# Nanobody edits against a DUF3224 domain-containing protein from Alteromonadales

The target is a DUF3224 domain-containing protein from Alteromonadales.

Target sequence: MEHQGSFSIQKWDEDVLTERGEGVKTTQAIIKQAYEGAMAGGSEVAFLMSYQSSAQAVFTGFESFVGAINGLRGSVTFQHSGRFDNGIASSEFVSIPASTTGELSGKHITGRFTSGEAGIARYEISVSS

Starting nanobody, numbered sequentially along the chain: QVKLEESGGGSVQAGGSLRLSCAASGHTSSIYVMGWFRQVPGKEREGVARIKRAFGYTWYADSVRDRFTISQDNAKNTVYLQMNSLKLEDTAIYYCTLSTSPNIFDEDAFDVWGQGTQVTVSS

Backbone model:
Amino acid sequence: MEHQGSFSIQKWDEDVLTERGEGVKTTQAIIKQAYEGAMAGGSEVAFLMSYQSSAQAVFTGFESFVGAINGLRGSVTFQHSGRFDNGIASSEFVSIPASTTGELSGKHITGRFTSGEAGIARYEISVSS
Amino acid sequence: QVKLEESGGGSVQAGGSLRLSCAASGHTSSIYVMGWFRQVPGKEREGVARIKRAFGYTWYADSVRDRFTISQDNAKNTVYLQMNSLKLEDTAIYYCTLSTSPNIFDEDAFDVWGQGTQVTVSS
Repeated sequence: MEHQGSFSIQKWDEDVLTERGEGVKTTQAIIKQAYEGAMAGGSEVAFLMSYQSSAQAVFTGFESFVGAINGLRGSVTFQHSGRFDNGIASSEFVSIPASTTGELSGKHITGRFTSGEAGIARYEISVSS
Repeated sequence: QVKLEESGGGSVQAGGSLRLSCAASGHTSSIYVMGWFRQVPGKEREGVARIKRAFGYTWYADSVRDRFTISQDNAKNTVYLQMNSLKLEDTAIYYCTLSTSPNIFDEDAFDVWGQGTQVTVSS
């Protein structure tokens, strides 16, 4: 049974909310992602980004996923806590209770991702009931 | 107070390849996106390819998709444009540029430009 895979960034929109100069900004990013592997489907992410420079940020937000997880079809919302450091993004995420639908109903999902190159990241998940 | 140094232009026959490089120096902590535009004399500049520092997210113009690849070396603050399967219509002056906006689609935020490098494709 697979518990890992990859996702790719399909579109990344980002608006500046506040700016304090010298690359210190907060932003809202709306990102579309496509998943392969243990998760297959698509998602839309809304992140608040806190950049300390163009190369360093922390971020949090929600990801709305629709598709299949280990062949179980449905939807789920994930809450993320992550960071971006010198071209590498990473995050830990957890499913929001009661956000699961369809065959995912009643499942609890946790995971993490690390970005690689060219808008692609690798993730690992754990599914429990 | 960011400077861009371009290199790699030149002449090539149709079907050939070239690789452009652009190194940023100075105050690089504000560079969110780097990219390439091109201009045929007498015409407007057009975007070619862009890369966002975060995730290495890329954008390409339809006319170069699948033939050109933009990449980055963040340790050197350098971006590269690999141009394969070159066509006569790719002949232009290619300009490296950068943006202080994290929004890859905000063309008005491209504020710093290189000197331009000529690419000439002949039959």

The structures and binding effects described here are plausible, but all are computed and none has been measured.

1. Note on S30Q with G56S: predicted binding goes up, and this mutant becomes the current lead. S30 sits in CDR1, where its side chain hydrogen-bonds to the backbone of target G23. Q30 gives that up and lies against target E22 instead, while the nearby H27 of the binder loses its own hydrogen bond to E22. In CDR2, G56 only grazes target A118 and G119, and S56 adds a light touch on E117. Glutamine's longer polar side chain may suit the rim around E22, but the two edits arrive together, so neither can be credited alone.

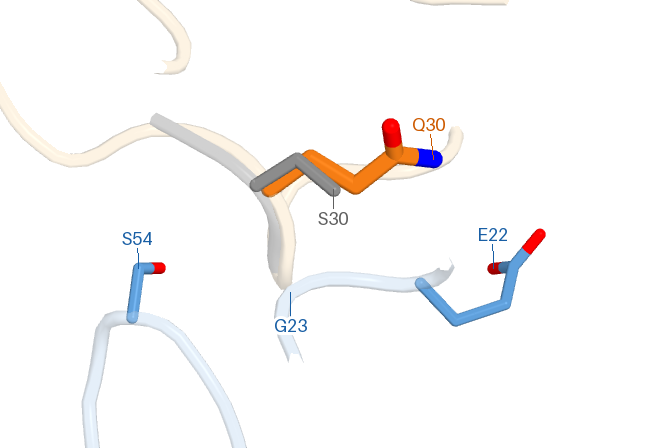
S30Q in close-up, with the old side chain in gray, the new one in orange and target residues E22, G23 and S54 in blue. These views use one predicted model apiece and draw its polar contacts as dashes; the text counts only contacts that most of the models share.

2. Entry type: variant. Change: A54R. Verdict: strongly destabilizing for binding, as modelled, so the lead stays as it was. A54 is a CDR2 residue whose small side chain rests against target W12 and F84. R54 leaves both aromatics and settles against target A55. Around it, R53 loses its hydrogen bond to target S54 and its contact with A55, and the backbone of T28 loses its hydrogen bond to S54. F55 picks up F84 and N103 picks up E14, without rescuing the prediction. A likely reason is that a charged side chain is poorly suited to a greasy, aromatic patch.

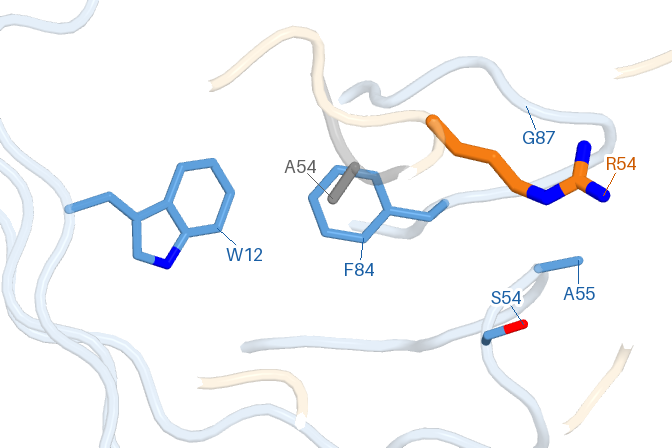
A54R in close-up, with target residues W12, S54, A55, F84 and G87.

3. As long as Y32W and F55V are included, the binder is expected to underperform the current lead by a wide margin, and neither edit is kept. Y32, in CDR1, hydrogen-bonds through its side chain to the backbone of target G23 and lies over G23, K25, Y51 and S54. F55, in CDR2, fills a nonpolar pocket formed by target F7, I9, W12, A89, F113 and S115, with G119 alongside, where the two backbones also pair. The mutant has no reliably modelled placement, so its new contacts cannot be read. Valine is much smaller than phenylalanine and has no ring, which probably leaves that pocket underfilled, though the pair does not show how much each edit costs.

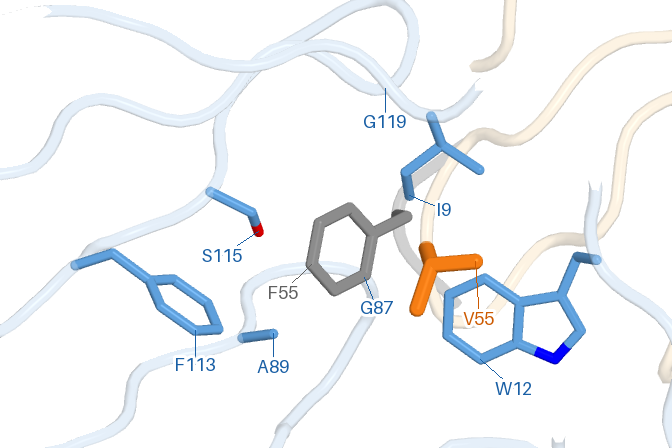
F55V in close-up, with target residues I9, W12, G87, A89, F113, S115 and G119.

4. In terms of predicted binding, K52R with S56G is a large step backward from the current lead, which is retained. K52, in CDR2, lies against target W12 and forms a salt bridge with target E14. R52 keeps both contacts and adds a hydrogen bond to target Y51, while G56 gains a backbone pairing with target A118. Those local gains come with losses next door: A54 leaves W12, and F55 loses F7 and G119. The drop may reflect this loosening of the nonpolar contacts, but the mutant does not say which edit brings it about.

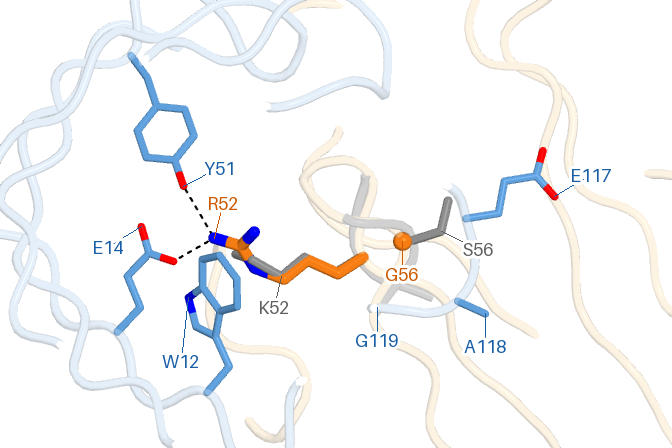
K52R and S56G in close-up, with target residues W12, E14, Y51, E117, A118 and G119.

5. The model says T28S with R53L weakens the interface with the target, so the lead carries on unchanged. T28, in CDR1, uses its backbone to hydrogen-bond to target S54, and S28 does the same. The visible change is at CDR2 position 53. There R53 hydrogen-bonds to S54 and covers S54, A55 and F84, whereas L53 keeps only a faint contact with F84. A54 also loses W12. Leucine cannot replace arginine's hydrogen bond, which probably matters here, although T28S is not tested separately.

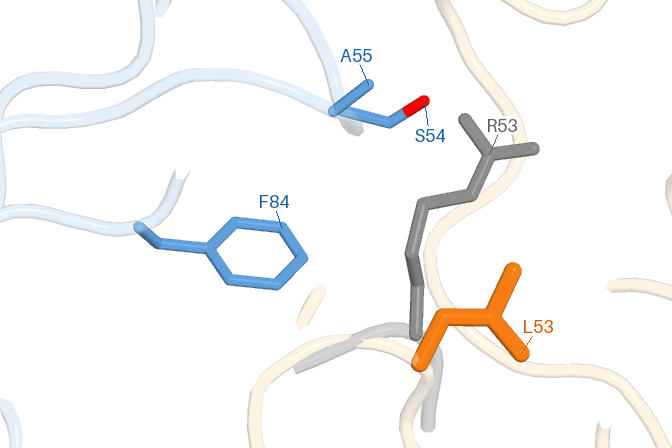
R53L in close-up, with target residues S54, A55 and F84.

6. According to the structural model, P102R sharply decreases binding to the target, and the edit is dropped. P102 is in CDR3, where its compact ring nestles among target E14, V16 and K25. The arginine mutant has no dependable modelled placement, so there are no new contacts to compare. E14 could in principle attract an arginine, but K25 carries the same positive charge and V16 offers nothing polar. That mismatch, along with the greater bulk, is a plausible reason for the predicted loss.

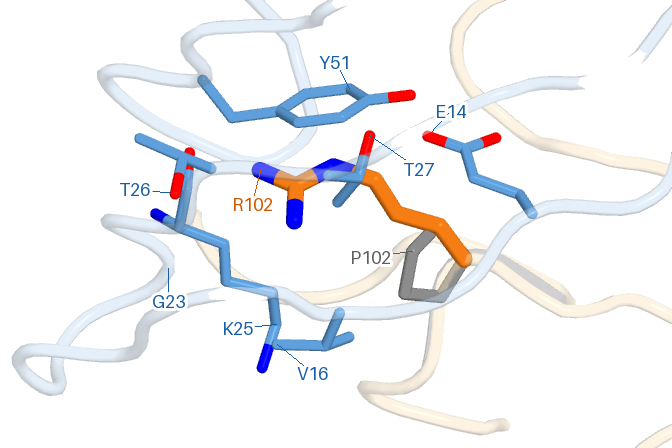
P102R in close-up, with the mutant laid onto the earlier design's pose beside target residues E14, V16, G23, K25, T26, T27 and Y51.

7. Note on T100P: predicted binding stays put, and the edit is not carried forward. T100 lies in CDR3 and meets the target through its backbone, which hydrogen-bonds to target K25. P100 keeps that backbone contact. Since neither side chain has a listed contact of its own, the swap probably removes nothing the interface depends on.

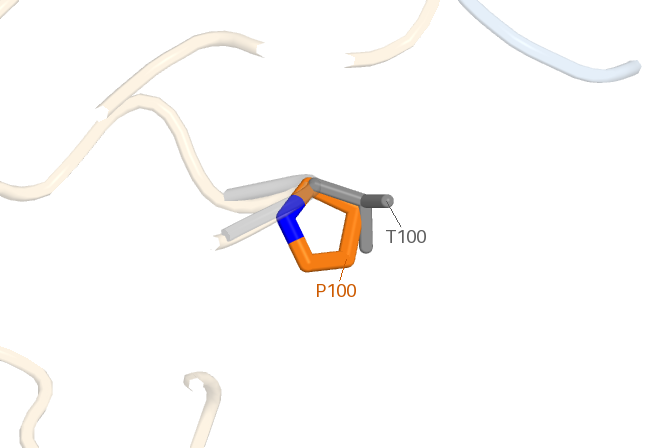
T100P in close-up, with no target residue close enough to be drawn.

8. Entry type: variant. Change: H27L with K52R. Verdict: strongly destabilizing for binding, by prediction, and the lead is unchanged. In the lead, H27 of CDR1 makes only slight contact with target E22, while K52 of CDR2 covers W12 and forms its salt bridge with E14. Neither replacement can be placed with confidence. Leucine cannot offer E22 a polar partner, and arginine keeps lysine's positive charge but has a bulkier head. Either change could contribute, and the pair leaves their shares unresolved.

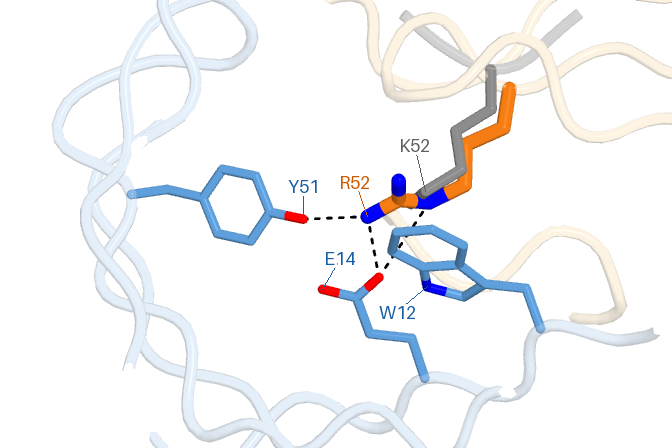
K52R in close-up, from the mutant that also carries H27L, with target residues W12, E14 and Y51.

9. As long as Y57Q is included, the binder is predicted to fall far behind the current lead, so Y57 stays. This CDR2 tyrosine spreads across target I9, K11 and W12. Q57 holds on to I9 alone. Elsewhere, A54 loses W12 and the backbone of T100 loses its hydrogen bond to K25, while H27 regains one to E22. Glutamine is polar but has no aromatic ring, so it probably cannot cover this strand surface as tyrosine does.

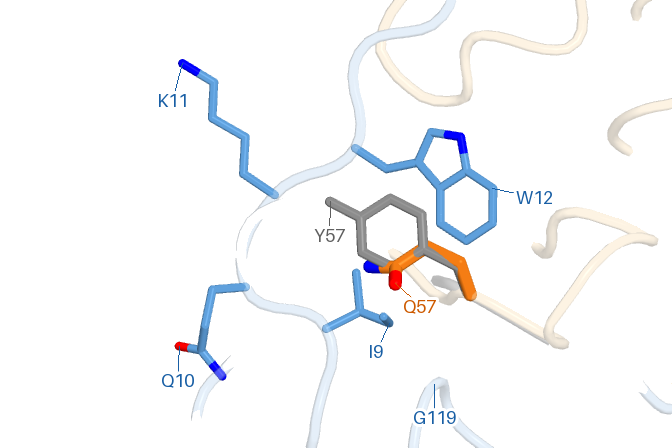
Y57Q in close-up, with target residues I9, Q10, K11, W12 and G119.

10. In terms of predicted binding, R53S with A54G is a step backward from the current lead, and neither edit is kept. Both residues are in CDR2. R53 gives up its hydrogen bond to target S54 and its cover over S54 and A55, leaving S53 with a glancing contact on F84. G54 loses W12 and also only grazes F84. Nearby, F55 loses F7 and I9, and the backbone of T28 loses S54, though N103 gains contact with E14. Both new side chains are smaller, which probably leaves this patch thinly covered, but the two effects cannot be separated.

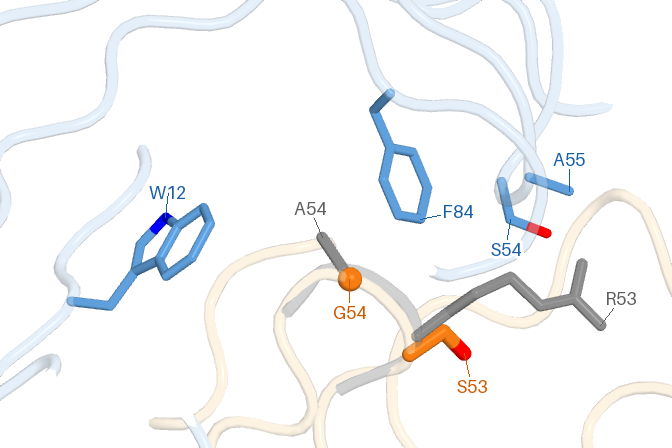
R53S and A54G in close-up, with target residues W12, S54, A55 and F84.

11. The model says K52L severely weakens the interface with the target, and the lead keeps its lysine. K52 covers target W12 and forms a salt bridge with E14. The leucine mutant has no trustworthy modelled placement, so its contacts are unknown. Leucine could still sit beside W12, but it has no charge to offer E14, and that is the likely cost.

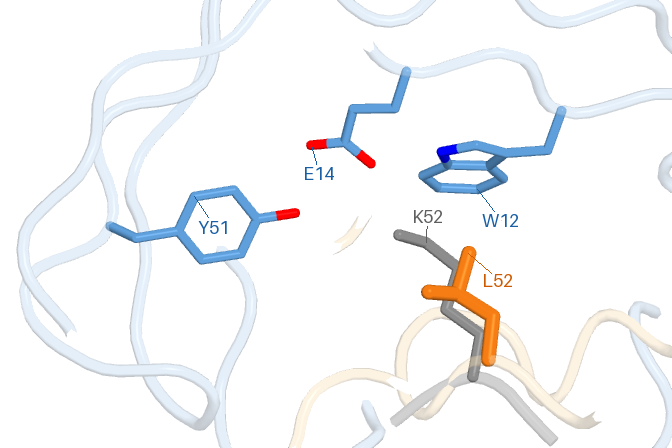
K52L in close-up, with target residues W12, E14 and Y51.

12. According to the structural model, Y32N with S56L greatly decreases binding to the target, so both edits are set aside. Y32 of CDR1 hydrogen-bonds to the backbone of target G23 and lies over G23, K25, Y51 and S54. S56 of CDR2 has only light contact with E117, A118 and G119. Neither new side chain is placed reliably. Asparagine lacks the aromatic surface that tyrosine spreads over its four neighbors, a probable part of the loss, but S56L may also contribute.

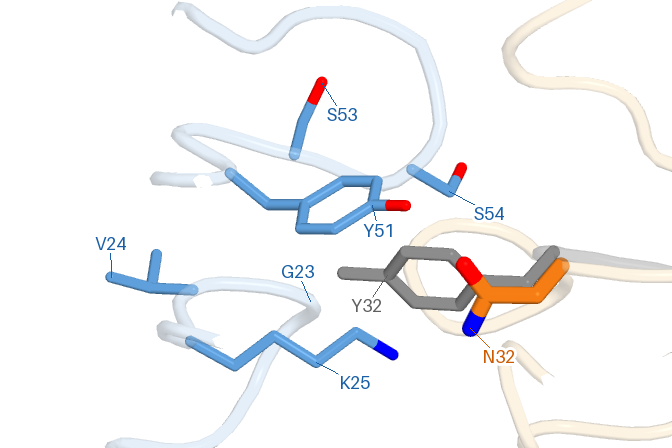
Y32N in close-up, with target residues G23, V24, K25, Y51, S53 and S54.

13. Note on K52N: predicted binding goes down by a large margin, and K52 remains in the lead. N52 keeps only a trace of contact with target W12 and loses the salt bridge to E14. F55 also loses F7 and G119, and F105 in CDR3 loses K11, while N103 gains contact with E14. Asparagine is polar but short and uncharged, so polarity alone probably does not replace lysine here.

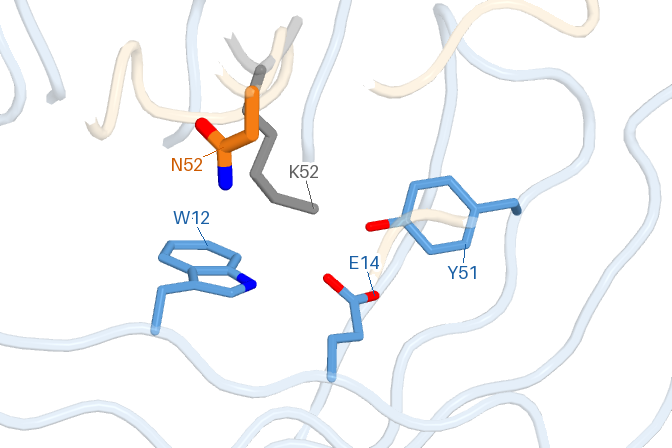
K52N in close-up, with target residues W12, E14 and Y51.

14. Entry type: variant. Change: I31Y. Verdict: stabilizing for binding, in the model's estimate, and this mutant becomes the current lead. I31 is in CDR1, where its backbone hydrogen-bonds to target S54, and Y31 does the same. The other listed changes are losses: R53 no longer reaches F84, and the backbone of T100 loses K25. The contacts therefore do not explain the predicted gain.

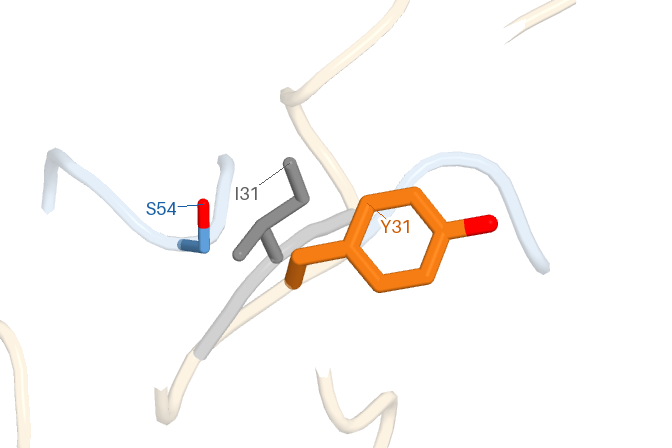
I31Y in close-up, with target residue S54.

15. As long as A54M is included, the binder is predicted to outbind the previous lead, so it takes over as the current one. A54 in CDR2 touches target W12 and F84. M54 keeps both and also reaches M49, F59 and A89. Methionine is long, flexible and nonpolar, which probably lets it fill a greasy pocket that alanine only partly occupies.

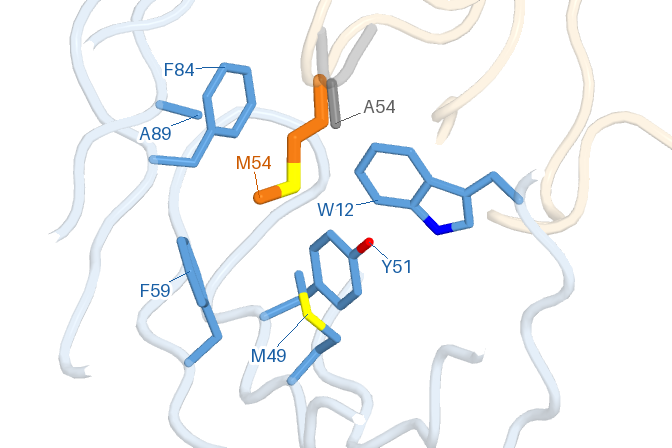
A54M in close-up, with target residues W12, M49, Y51, F59, F84 and A89.

16. In terms of predicted binding, K52R on its own is a step backward from the current lead, and lysine stays. K52 now touches W12, forms a salt bridge with E14 and hydrogen-bonds to Y51, and R52 reproduces all three. The one listed loss is farther off, where F105 leaves K11. Arginine's bulkier head may fit less well, but the contacts offer little direct explanation.

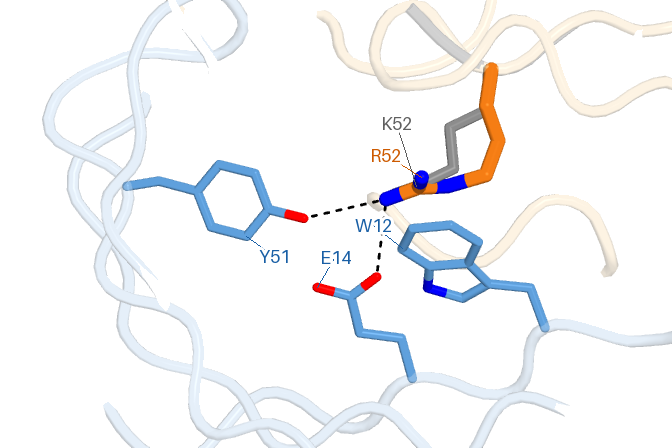
K52R in close-up, with target residues W12, E14 and Y51.

17. The model says Y31F leaves the interface with the target intact, with binding about level, and the lead keeps Y31. F31 retains the backbone hydrogen bond to target S54. The two side chains differ only by a hydroxyl, so that group is probably not essential here.

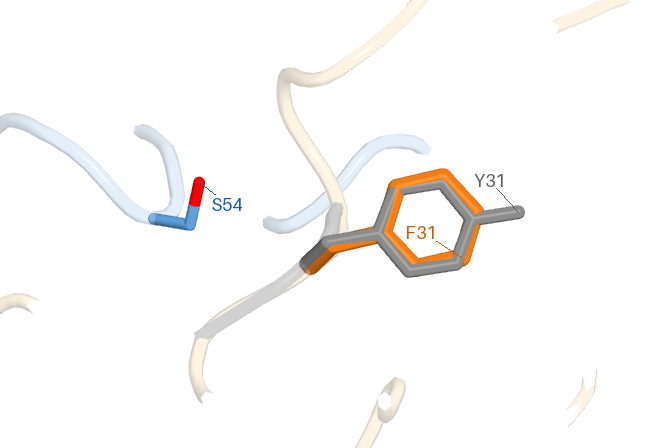
Y31F in close-up, with target residue S54.

The best design overall is therefore the lead carrying S30Q, G56S, I31Y and A54M, predicted to bind far better than the starting nanobody.

Final nanobody: QVKLEESGGGSVQAGGSLRLSCAASGHTSQYYVMGWFRQVPGKEREGVARIKRMFSYTWYADSVRDRFTISQDNAKNTVYLQMNSLKLEDTAIYYCTLSTSPNIFDEDAFDVWGQGTQVTVSS

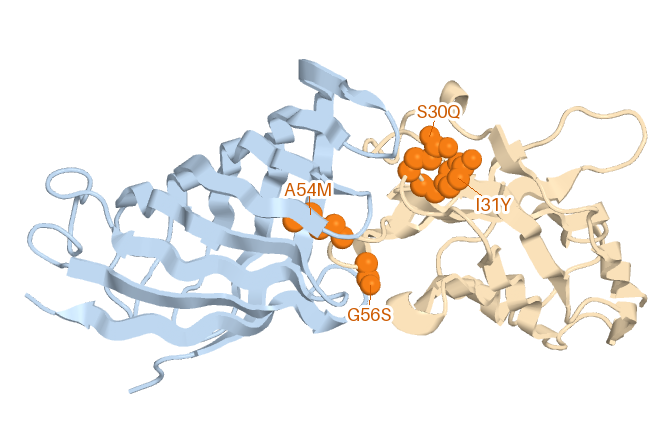
The whole final complex, with the target in pale blue, the binder in pale orange and the side chains that differ from the start as orange spheres.

What this target wants, as far as the predictions favor anything, is a CDR2 that pairs nonpolar filling with one well-placed positive charge. Position 54 favors a long nonpolar side chain such as methionine among W12, M49, F59, F84 and A89, and disfavors arginine. Position 52 favors lysine, beside W12 and E14: leucine and asparagine cost a great deal, and arginine alone costs less. Position 57 favors tyrosine over glutamine. F55 and Y32 are best kept as large aromatics in their present form, though their replacements were tried only in pairs. R53 also looks worth keeping for its hydrogen bond to S54, with the same caution. In CDR3, P102 favors a compact, uncharged residue over arginine, while position 100 tolerates proline. At position 31, tyrosine and phenylalanine both do well, which hints that an aromatic ring helps. Q30 and S56 came in together, so their separate value remains open.